The target is a plasmid stabilization protein from Nostocales.

Target sequence: MNLGIDSSNQQLNKNKVVFLDKARIALDALQNDEQAKVMHVINCLEEFPNSSLVKINQLKSIPNYFIARSGIYRIIFEFKPEQITIVDIVNRNRLEMLYSSLA

Starting nanobody, numbered sequentially along the chain: QVQLVESGGGVVQPGRSLRLSCAASGFTGAILSVGWYRQAPGKQRELVASILEISDLINYADSVKGRFTISRDNSKNTMYLQMNSLKPEDTAVYYCAKGALEEDGIGEYWGQGTQVTVSS

Predicted complex (target, then binder):
């Protein structure tokens, strides 16, 4: 007798999404249409690593950190069991200008 | 060409201190993360300390918290690991590493490593 247990188990696989202050400030600074696009990607992270709709790269030199792409934006996050922490949201072009090792 | 060069390793007695340096040159892309890793004989390489540059988030392995401090001097393109109260279990080859933004991914760069030996 499958007393509905199987159907109720589907709700147990979503990640909790938490924002660091820097990421919340960055999100709030985006124009409304870009904010919506970035939030759509962040919502897909509730199903990470099972989401196939978002391009995501691992930060190889620091474990458990990843970058998701949303157009020209990069969403940097930490993945722990059942939790996604949004660390920062940055424009790719600005990221290259601010953090290049060139003087 | 990209270079990471570690220095400051050596043989020291338990309880003493060492300061490791990692000098970087030749990077042209955005640097996203920097860190120190170590590998003891017969063990997997493990994170010691890291900085996620864009958020200044610093992480330490539990085994080194309170004893080790990661820092950097961006004017010299140099990262440091101050290692205090050294223990025999800190004996390992220590590597510096950087993650850099590339066209469609993240590039990983490593130094050659420097040996730290803590023994009486």
């Amino acid at each position: 007798m499958n007393l509905g247990i199987d159907s109720s188990n589907q709700q147990l696989n979503k990640n909790k999404v938490v924002f660091l202050d820097k990421a919340r400030i960055a999100l709030d600074a985006l124009q409304n249409d870009e904010q919506a696009k970035v939030m759509h990607v962040i919502n897909c992270l509730e199903e990470f690593p099972n989401s196939s709709l978002v391009k995501i790269n691992q930060l190889k030199s620091i474990p458990n950190y990843f970058i998701a792409r949303s157009g020209i934006y990069r969403i940097i996050f930490e993945f722990k069991p059942e939790q996604i922490t949004i660390v920062d949201i940055v424009n790719r072009n600005r990221l290259e200008m601010l953090y290049s090792s060139l003087a | 060409q990209v270079q990471l060069v570690e220095s400051g390793g050596g043989v020291v007695q338990p309880g003493r201190s060492l300061r490791l340096s990692c000098a970087a040159s030749g990077f042209t892309g955005a640097i996203l993360s920097v860190g120190w890793y170590r590998q003891a004989p017969g063990k997997q390489r493990e994170l010691v300390a890291s900085i996620l540059e864009i958020s200044d988030l610093i992480n330490y392995a539990d085994s080194v918290k309170g004893r080790f401090t990661i820092s950097r001097d961006n004017s010299k393109n140099t990262m440091y690991l101050q290692m205090n109260s050294l223990k025999p279990e800190d004996t390992a080859v220590y590597y510096c590493a950087k993650g850099a933004l590339e066209e469609d991914g993240i590039g990983e760069y490593w130094g050659q490593g420097t040996q730290v030996t803590v023994s009486s």

All structures here are predictions, and every change in binding is computed from them rather than measured.

## Mutant 1: I54D

I54D, in CDR2, is predicted to impair binding. The isoleucine rests against target I76 and Y99, while its backbone hydrogen-bonds to target K22. With aspartate, the nanobody cannot be placed reliably. A short, charged side chain is probably a poor match for these nonpolar neighbours, since burying it means giving up its water.

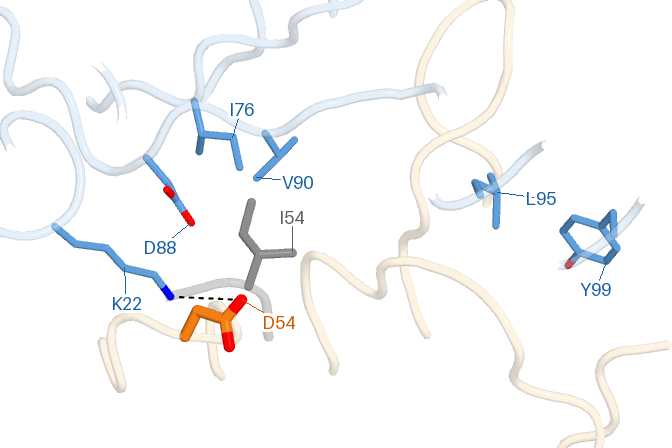
I54D beside target K22, I76 and Y99, with the old side chain gray, the new one orange and target residues blue. The close-ups each come from a single predicted structure, whose polar contacts are dashed; only those that persist from model to model count as bonds in the text.

## Mutant 2: L52G+E53L

Predicted binding is reduced by L52G+E53L. In the parent sequence, these CDR2 residues reach different target tyrosines: L52 lies against Y65, and E53 grazes Y99. The mutant gives no dependable complex. Glycine removes a packing side chain and loosens the backbone, a plausible cost, but the two edits cannot be separated.

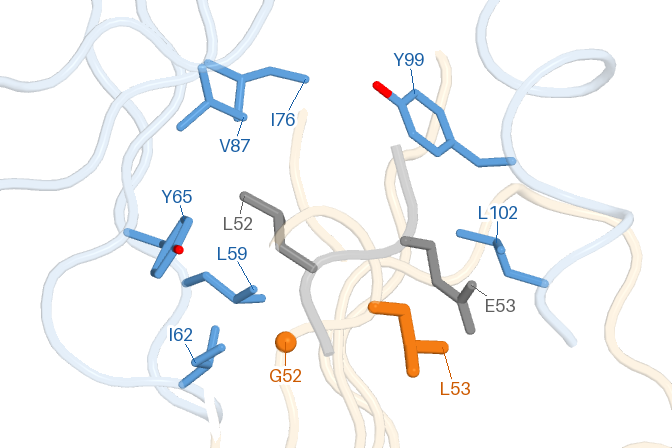
L52G+E53L with target I62, Y65 and Y99.

## Mutant 3: I31L+D104Y

The modelled interaction gets weaker with I31L+D104Y. Both original residues make only marginal contact, I31 of CDR1 with target Y99 and D104 of CDR3 with target N57 and R69. The new binding geometry is uncertain, and such light contacts do not explain the loss.

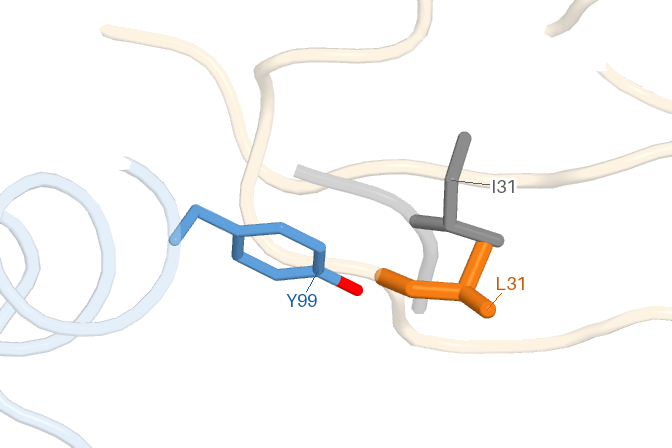
The I31L edit next to target Y99.

## Mutant 4: L57P

L57P is predicted to be deleterious. This CDR2 leucine leans on Y65, in a strand of the target, and the mutant has no well-defined bound position. Proline lacks leucine's reach and restricts the backbone, so either lost packing or a distorted loop could be responsible.

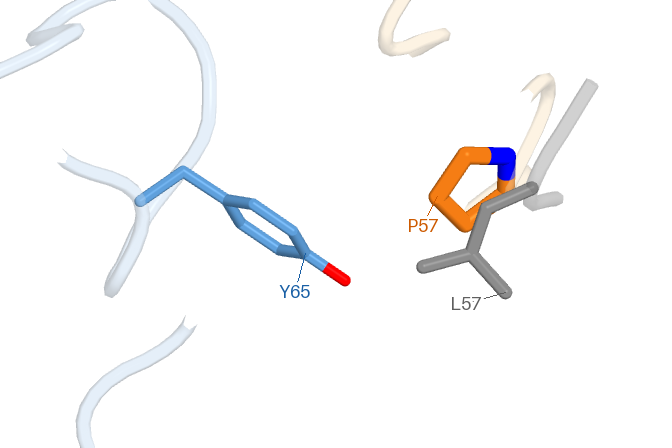
L57P alongside target Y65.

## Mutant 5: I31Y+A97D

For I31Y+A97D, the predicted effect is negative. Binder I31 brushes target Y99, and A97, at the base of CDR3, only just reaches target S61. The mutant complex is too uncertain to interpret. A bulky ring or a charge in place of a small alanine might each be hard to accommodate.

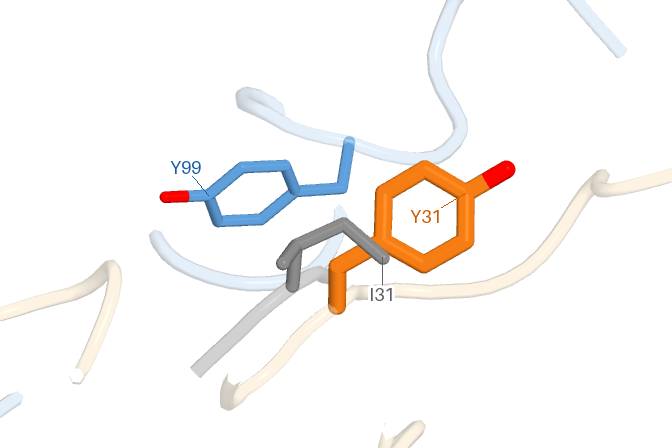
The I31Y edit near target Y99.

## Mutant 6: N59I+K98T

N59I+K98T leaves predicted binding essentially unchanged. In CDR2, isoleucine packs against target Y65, where asparagine only skims Y65 and I62. In CDR3, threonine makes as little contact with target S61 as lysine does. Binder L101 meanwhile loses target L95, so gain and loss may cancel. Neither edit is kept.

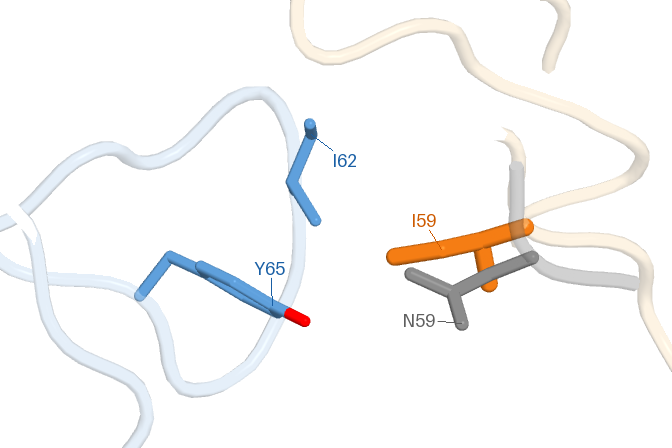
The N59I edit with target I62 and Y65.

## Mutant 7: G99E

G99E, in CDR3, is predicted to improve binding. Glycine offers only a backbone hydrogen bond to target S61. Glutamate lies along target L59 and K60 and hydrogen-bonds to the backbone of K60 and S61, as well as to the S61 side chain. Loops often leave backbone amides free, and a carboxylate is a good acceptor for them, which probably accounts for the gain.

Nearby, binder L47 and S50 also engage target S61, while contacts of binder L32, S33 and L47 with target L95, I62 and P63, respectively, are lost. G99E enters the parent sequence.

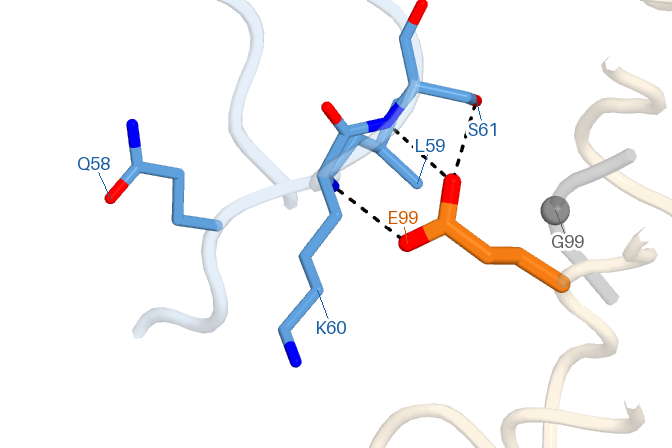
G99E beside target Q58, L59, K60 and S61.

## Mutant 8: E99L

With E99L, predicted binding is sharply reduced, and no reliable complex emerges. Leucine is close to glutamate in size, but its side chain cannot hydrogen-bond to target K60 or S61. Filling the space therefore seems insufficient, and covering the loop's polar groups without pairing them may carry its own penalty.

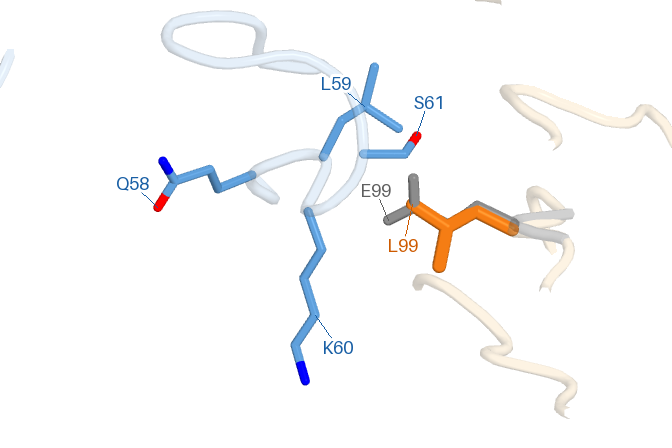
E99L laid onto the pose of the parent sequence, with target residues Q58 to S61.

## Mutant 9: I31V+L52Y

I31V+L52Y is predicted to be neutral. Valine, like isoleucine, makes only glancing contact with target Y99. The new tyrosine keeps the leucine's current partners, target I62 and Y65, and extends to L59 and I76. Binder S33 regains target I62, but binder I54 loses I76, so the larger ring may mostly redistribute packing. The parent sequence stays as it is.

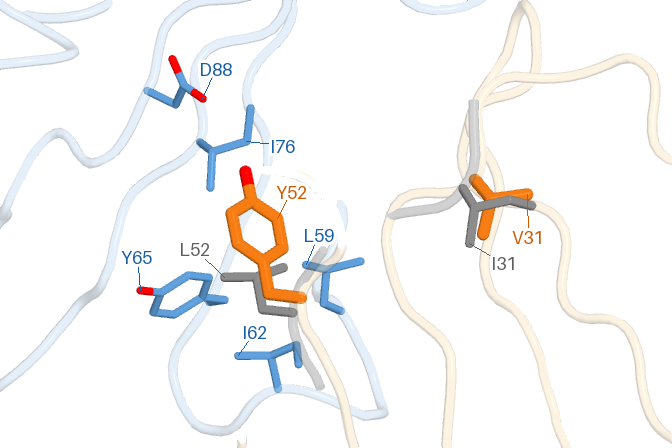
I31V+L52Y, with target L59, I62, Y65 and I76.

## Mutant 10: E99M

The modelled interaction gets much weaker with E99M. Methionine is unbranched and flexible like glutamate, yet the nanobody again finds no convincing placement. Its sulfur is a poor hydrogen-bond acceptor, which supports the inference that target K60 and S61 favor the carboxylate itself.

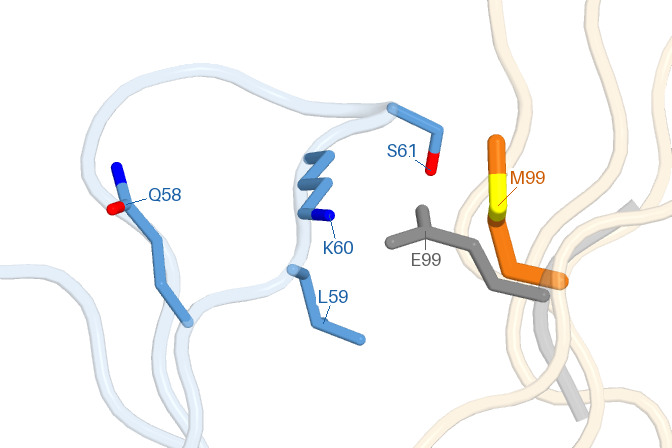
E99M with target L59, K60 and S61.

## Mutant 11: E102D

Predicted binding is about the same after E102D. Either acid sits at the fringe of target R74 and R92, so shortening this CDR3 side chain while keeping its charge probably alters little. The neighbouring binder L101 recovers its contact with target L95 without evident benefit, and the edit is not retained.

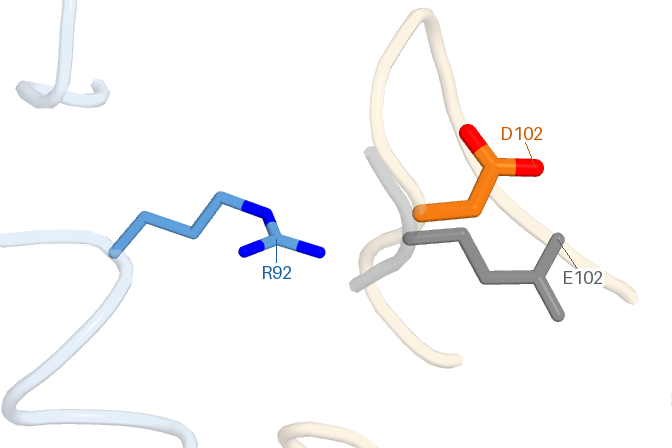
E102D near target R92.

## Mutant 12: L52Y

On its own, L52Y has a neutral predicted effect. The ring again adds target L59 and I76 to the leucine's contacts with I62 and Y65, and binder I54 again gives up I76. Binder I31 also settles against target Y99. The repeated exchange suggests that binder Y52 and I54 compete for the same surface. Leucine remains in the parent sequence.

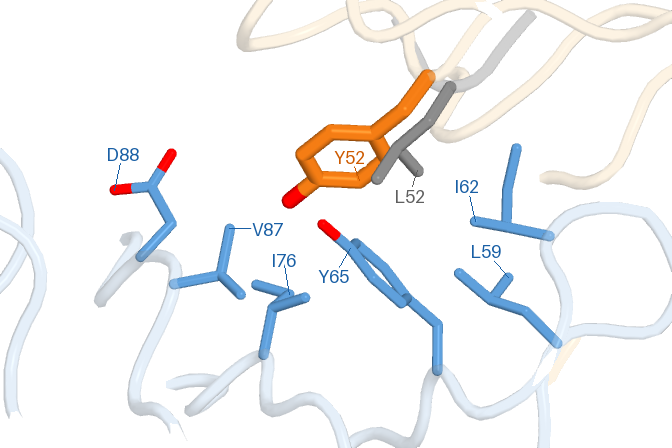
L52Y among target L59, I62, Y65 and I76.

## Mutant 13: I31V

I31V alone is predicted to be beneficial. Where isoleucine merely grazes target Y99, valine forms a backbone-to-backbone hydrogen bond with it. A side chain smaller by one carbon may let CDR1 approach more closely. Elsewhere, binder L47 regains target P63, and binder D104 forms a salt bridge with target K55.

Neither the backbone bond nor the benefit appears in I31V+L52Y, so the effect seems to depend on context. I31V joins G99E in the parent sequence.

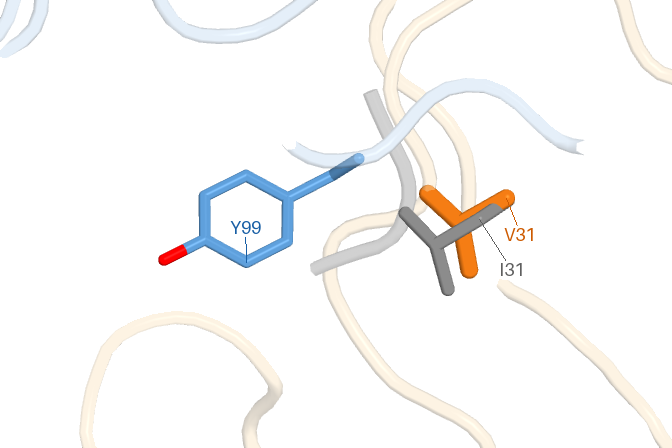
I31V next to target Y99.

## Mutant 14: S33E+E102D

S33E+E102D is predicted to impair binding severely. S33 of CDR1 hydrogen-bonds to target S61, whereas binder E102 now has no stable partner. The mutant's bound arrangement is unresolved. Because E102D is neutral in an earlier background, S33E is the likelier cause, perhaps by crowding a second carboxylate onto the loop that binder E99 already holds.

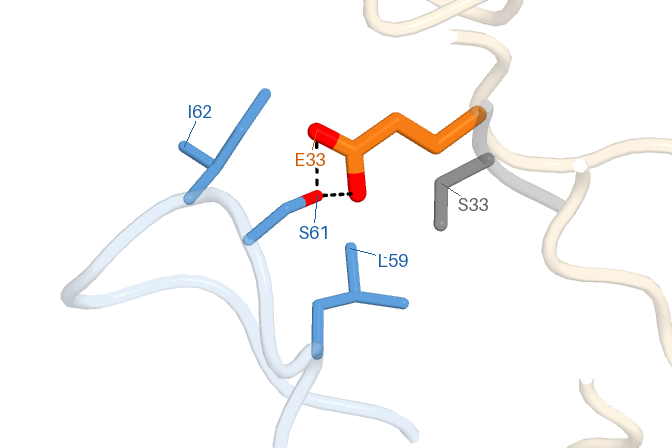
The S33E edit with target L59, S61 and I62.

## Mutant 15: L32F

The predicted effect of L32F is strongly negative. Phenylalanine meets the same target residues as the CDR1 leucine, L59 and I67, so its own contacts do not explain the drop. However, binder Y37 loses its packing against target S61, and binder L47 and N59 lose target P63. The larger, rigid ring may prop the nanobody away from this loop.

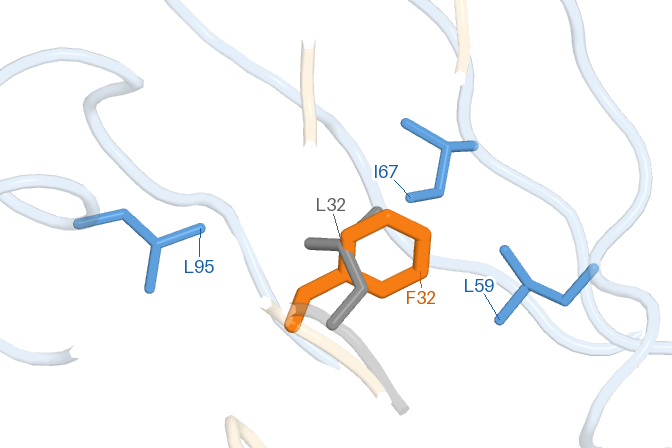
L32F with target L59, I67 and L95.

## Mutant 16: E53L+E99H

Predicted binding is greatly reduced by E53L+E99H. At binder position 53, leucine keeps the packing that glutamate now makes with target Y99. Histidine rests on target S61 but makes none of the hydrogen bonds of binder E99. Binder I54 gains contacts with target V90 and Y99, while Y37 loses packing with S61. The missing carboxylate is the probable cause, given E99L and E99M, although E53L may contribute.

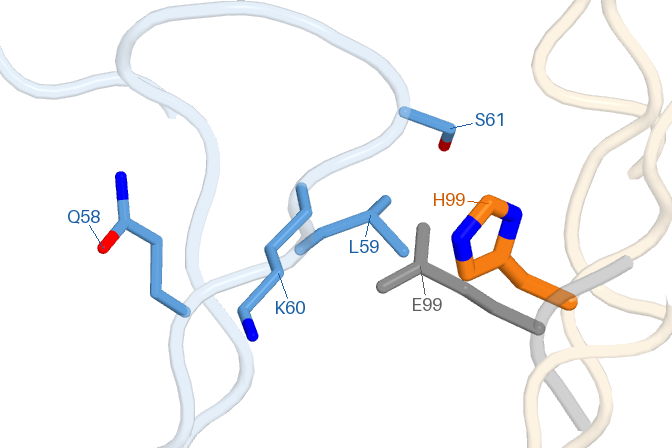
The E99H edit beside target L59, K60 and S61.

## Mutant 17: I54F

I54F weakens the modelled interaction. The backbone hydrogen bond to target K22 and the contact with I76 survive, but the ring trades target D88 and Y99 for V90 and L95. Binder I106 also loses target L59. Taken with I54D, this suggests that the site selects for shape as well as nonpolar character.

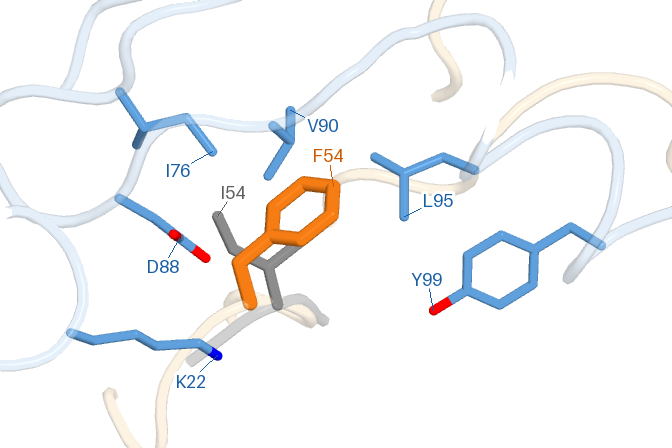
I54F among target K22, I76, V90, L95 and Y99.

## Mutant 18: I51L+G105P

I51L+G105P is predicted to be deleterious. Binder residue 51 stays at the margin of target I62, while proline presses on target N57, which the CDR3 glycine hardly reaches. The nanobody shifts: its D104 gains a salt bridge with target R74, but its A30, L32 and E53 lose target E96, L59 and Y99, respectively. A stiffened CDR3 could cause this movement, though neither edit is tested alone.

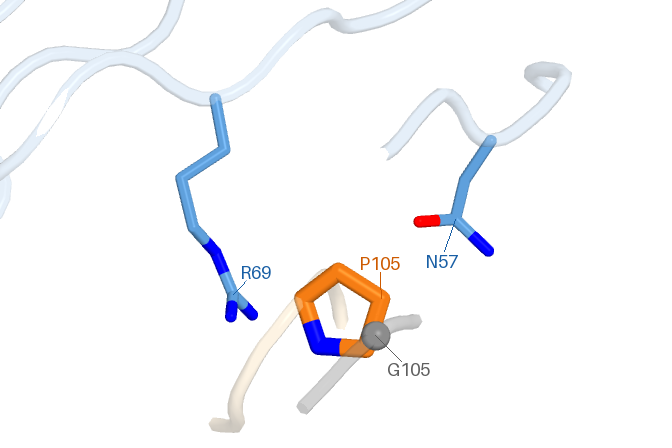
The G105P edit with target N57 and R69.

## Mutant 19: L52I+S55I

The modelled interaction gets stronger with L52I+S55I. In CDR2, I52 keeps target I62 but releases Y65. Binder I55 packs against target Y65, I76 and V87, whereas serine only brushes V87. Covering this nonpolar strand surface plausibly supplies the gain, though the credit belongs to the pair.

Binder N59 also engages target I62 and the S61 backbone, and binder E103 forms a salt bridge with target R69. In exchange, binder Y37 and L47 lose packing with target S61 and P63, and I54 loses its hydrogen bond to K22. Both edits are kept.

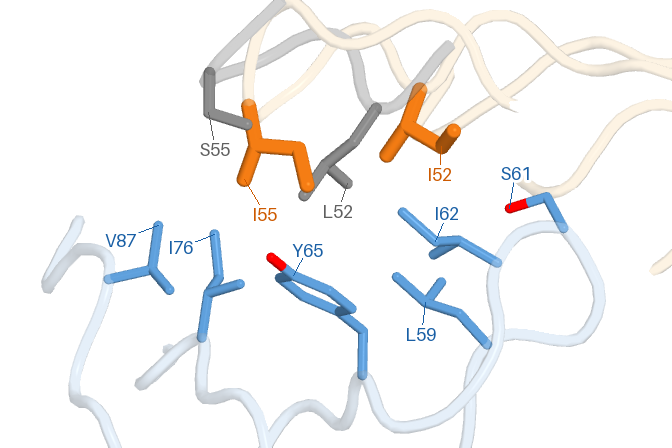
L52I+S55I with target I62, Y65, I76 and V87.

## What the target favors

The best design of the series carries I31V+L52I+S55I+G99E. It is predicted to bind far better than the starting nanobody, and its interface is modelled with confidence.

Final sequence: QVQLVESGGGVVQPGRSLRLSCAASGFTGAVLSVGWYRQAPGKQRELVASIIEIIDLINYADSVKGRFTISRDNSKNTMYLQMNSLKPEDTAVYYCAKEALEEDGIGEYWGQGTQVTVSS

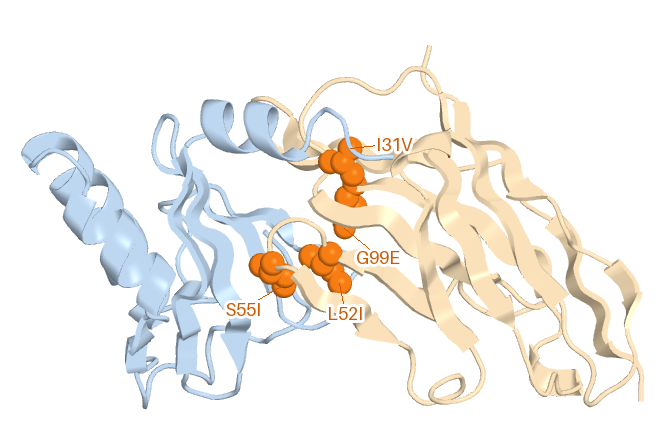
The whole final complex, with the target pale blue, the binder pale orange and side chains that differ from the start as orange spheres.

The predictions favor polar partners for the target loop around K60 and S61. Glutamate at binder position 99 is the clearest preference, accompanied by hydrogen bonds from S33, S50 and N59. Other CDR3 acids, E103, D104 and E108, form salt bridges with the target's K55, K60, R69 and R92, although their individual worth is untested.

On the target's nonpolar surface, the predictions favor medium-sized aliphatic side chains: binder L32 against target L59 and I67, I54 against I76 and Y99, and the I52 and I55 pair across I62, Y65, I76 and V87. At binder position 31, valine appears to permit a backbone hydrogen bond with target Y99.

They disfavor nonpolar replacements for binder E99, phenylalanine at 32 or 54, aspartate at 54, proline at 57 and, less certainly, glutamate at 33. Extra bulk, as with tyrosine at 52, brings no predicted benefit where it takes over a neighbour's contact.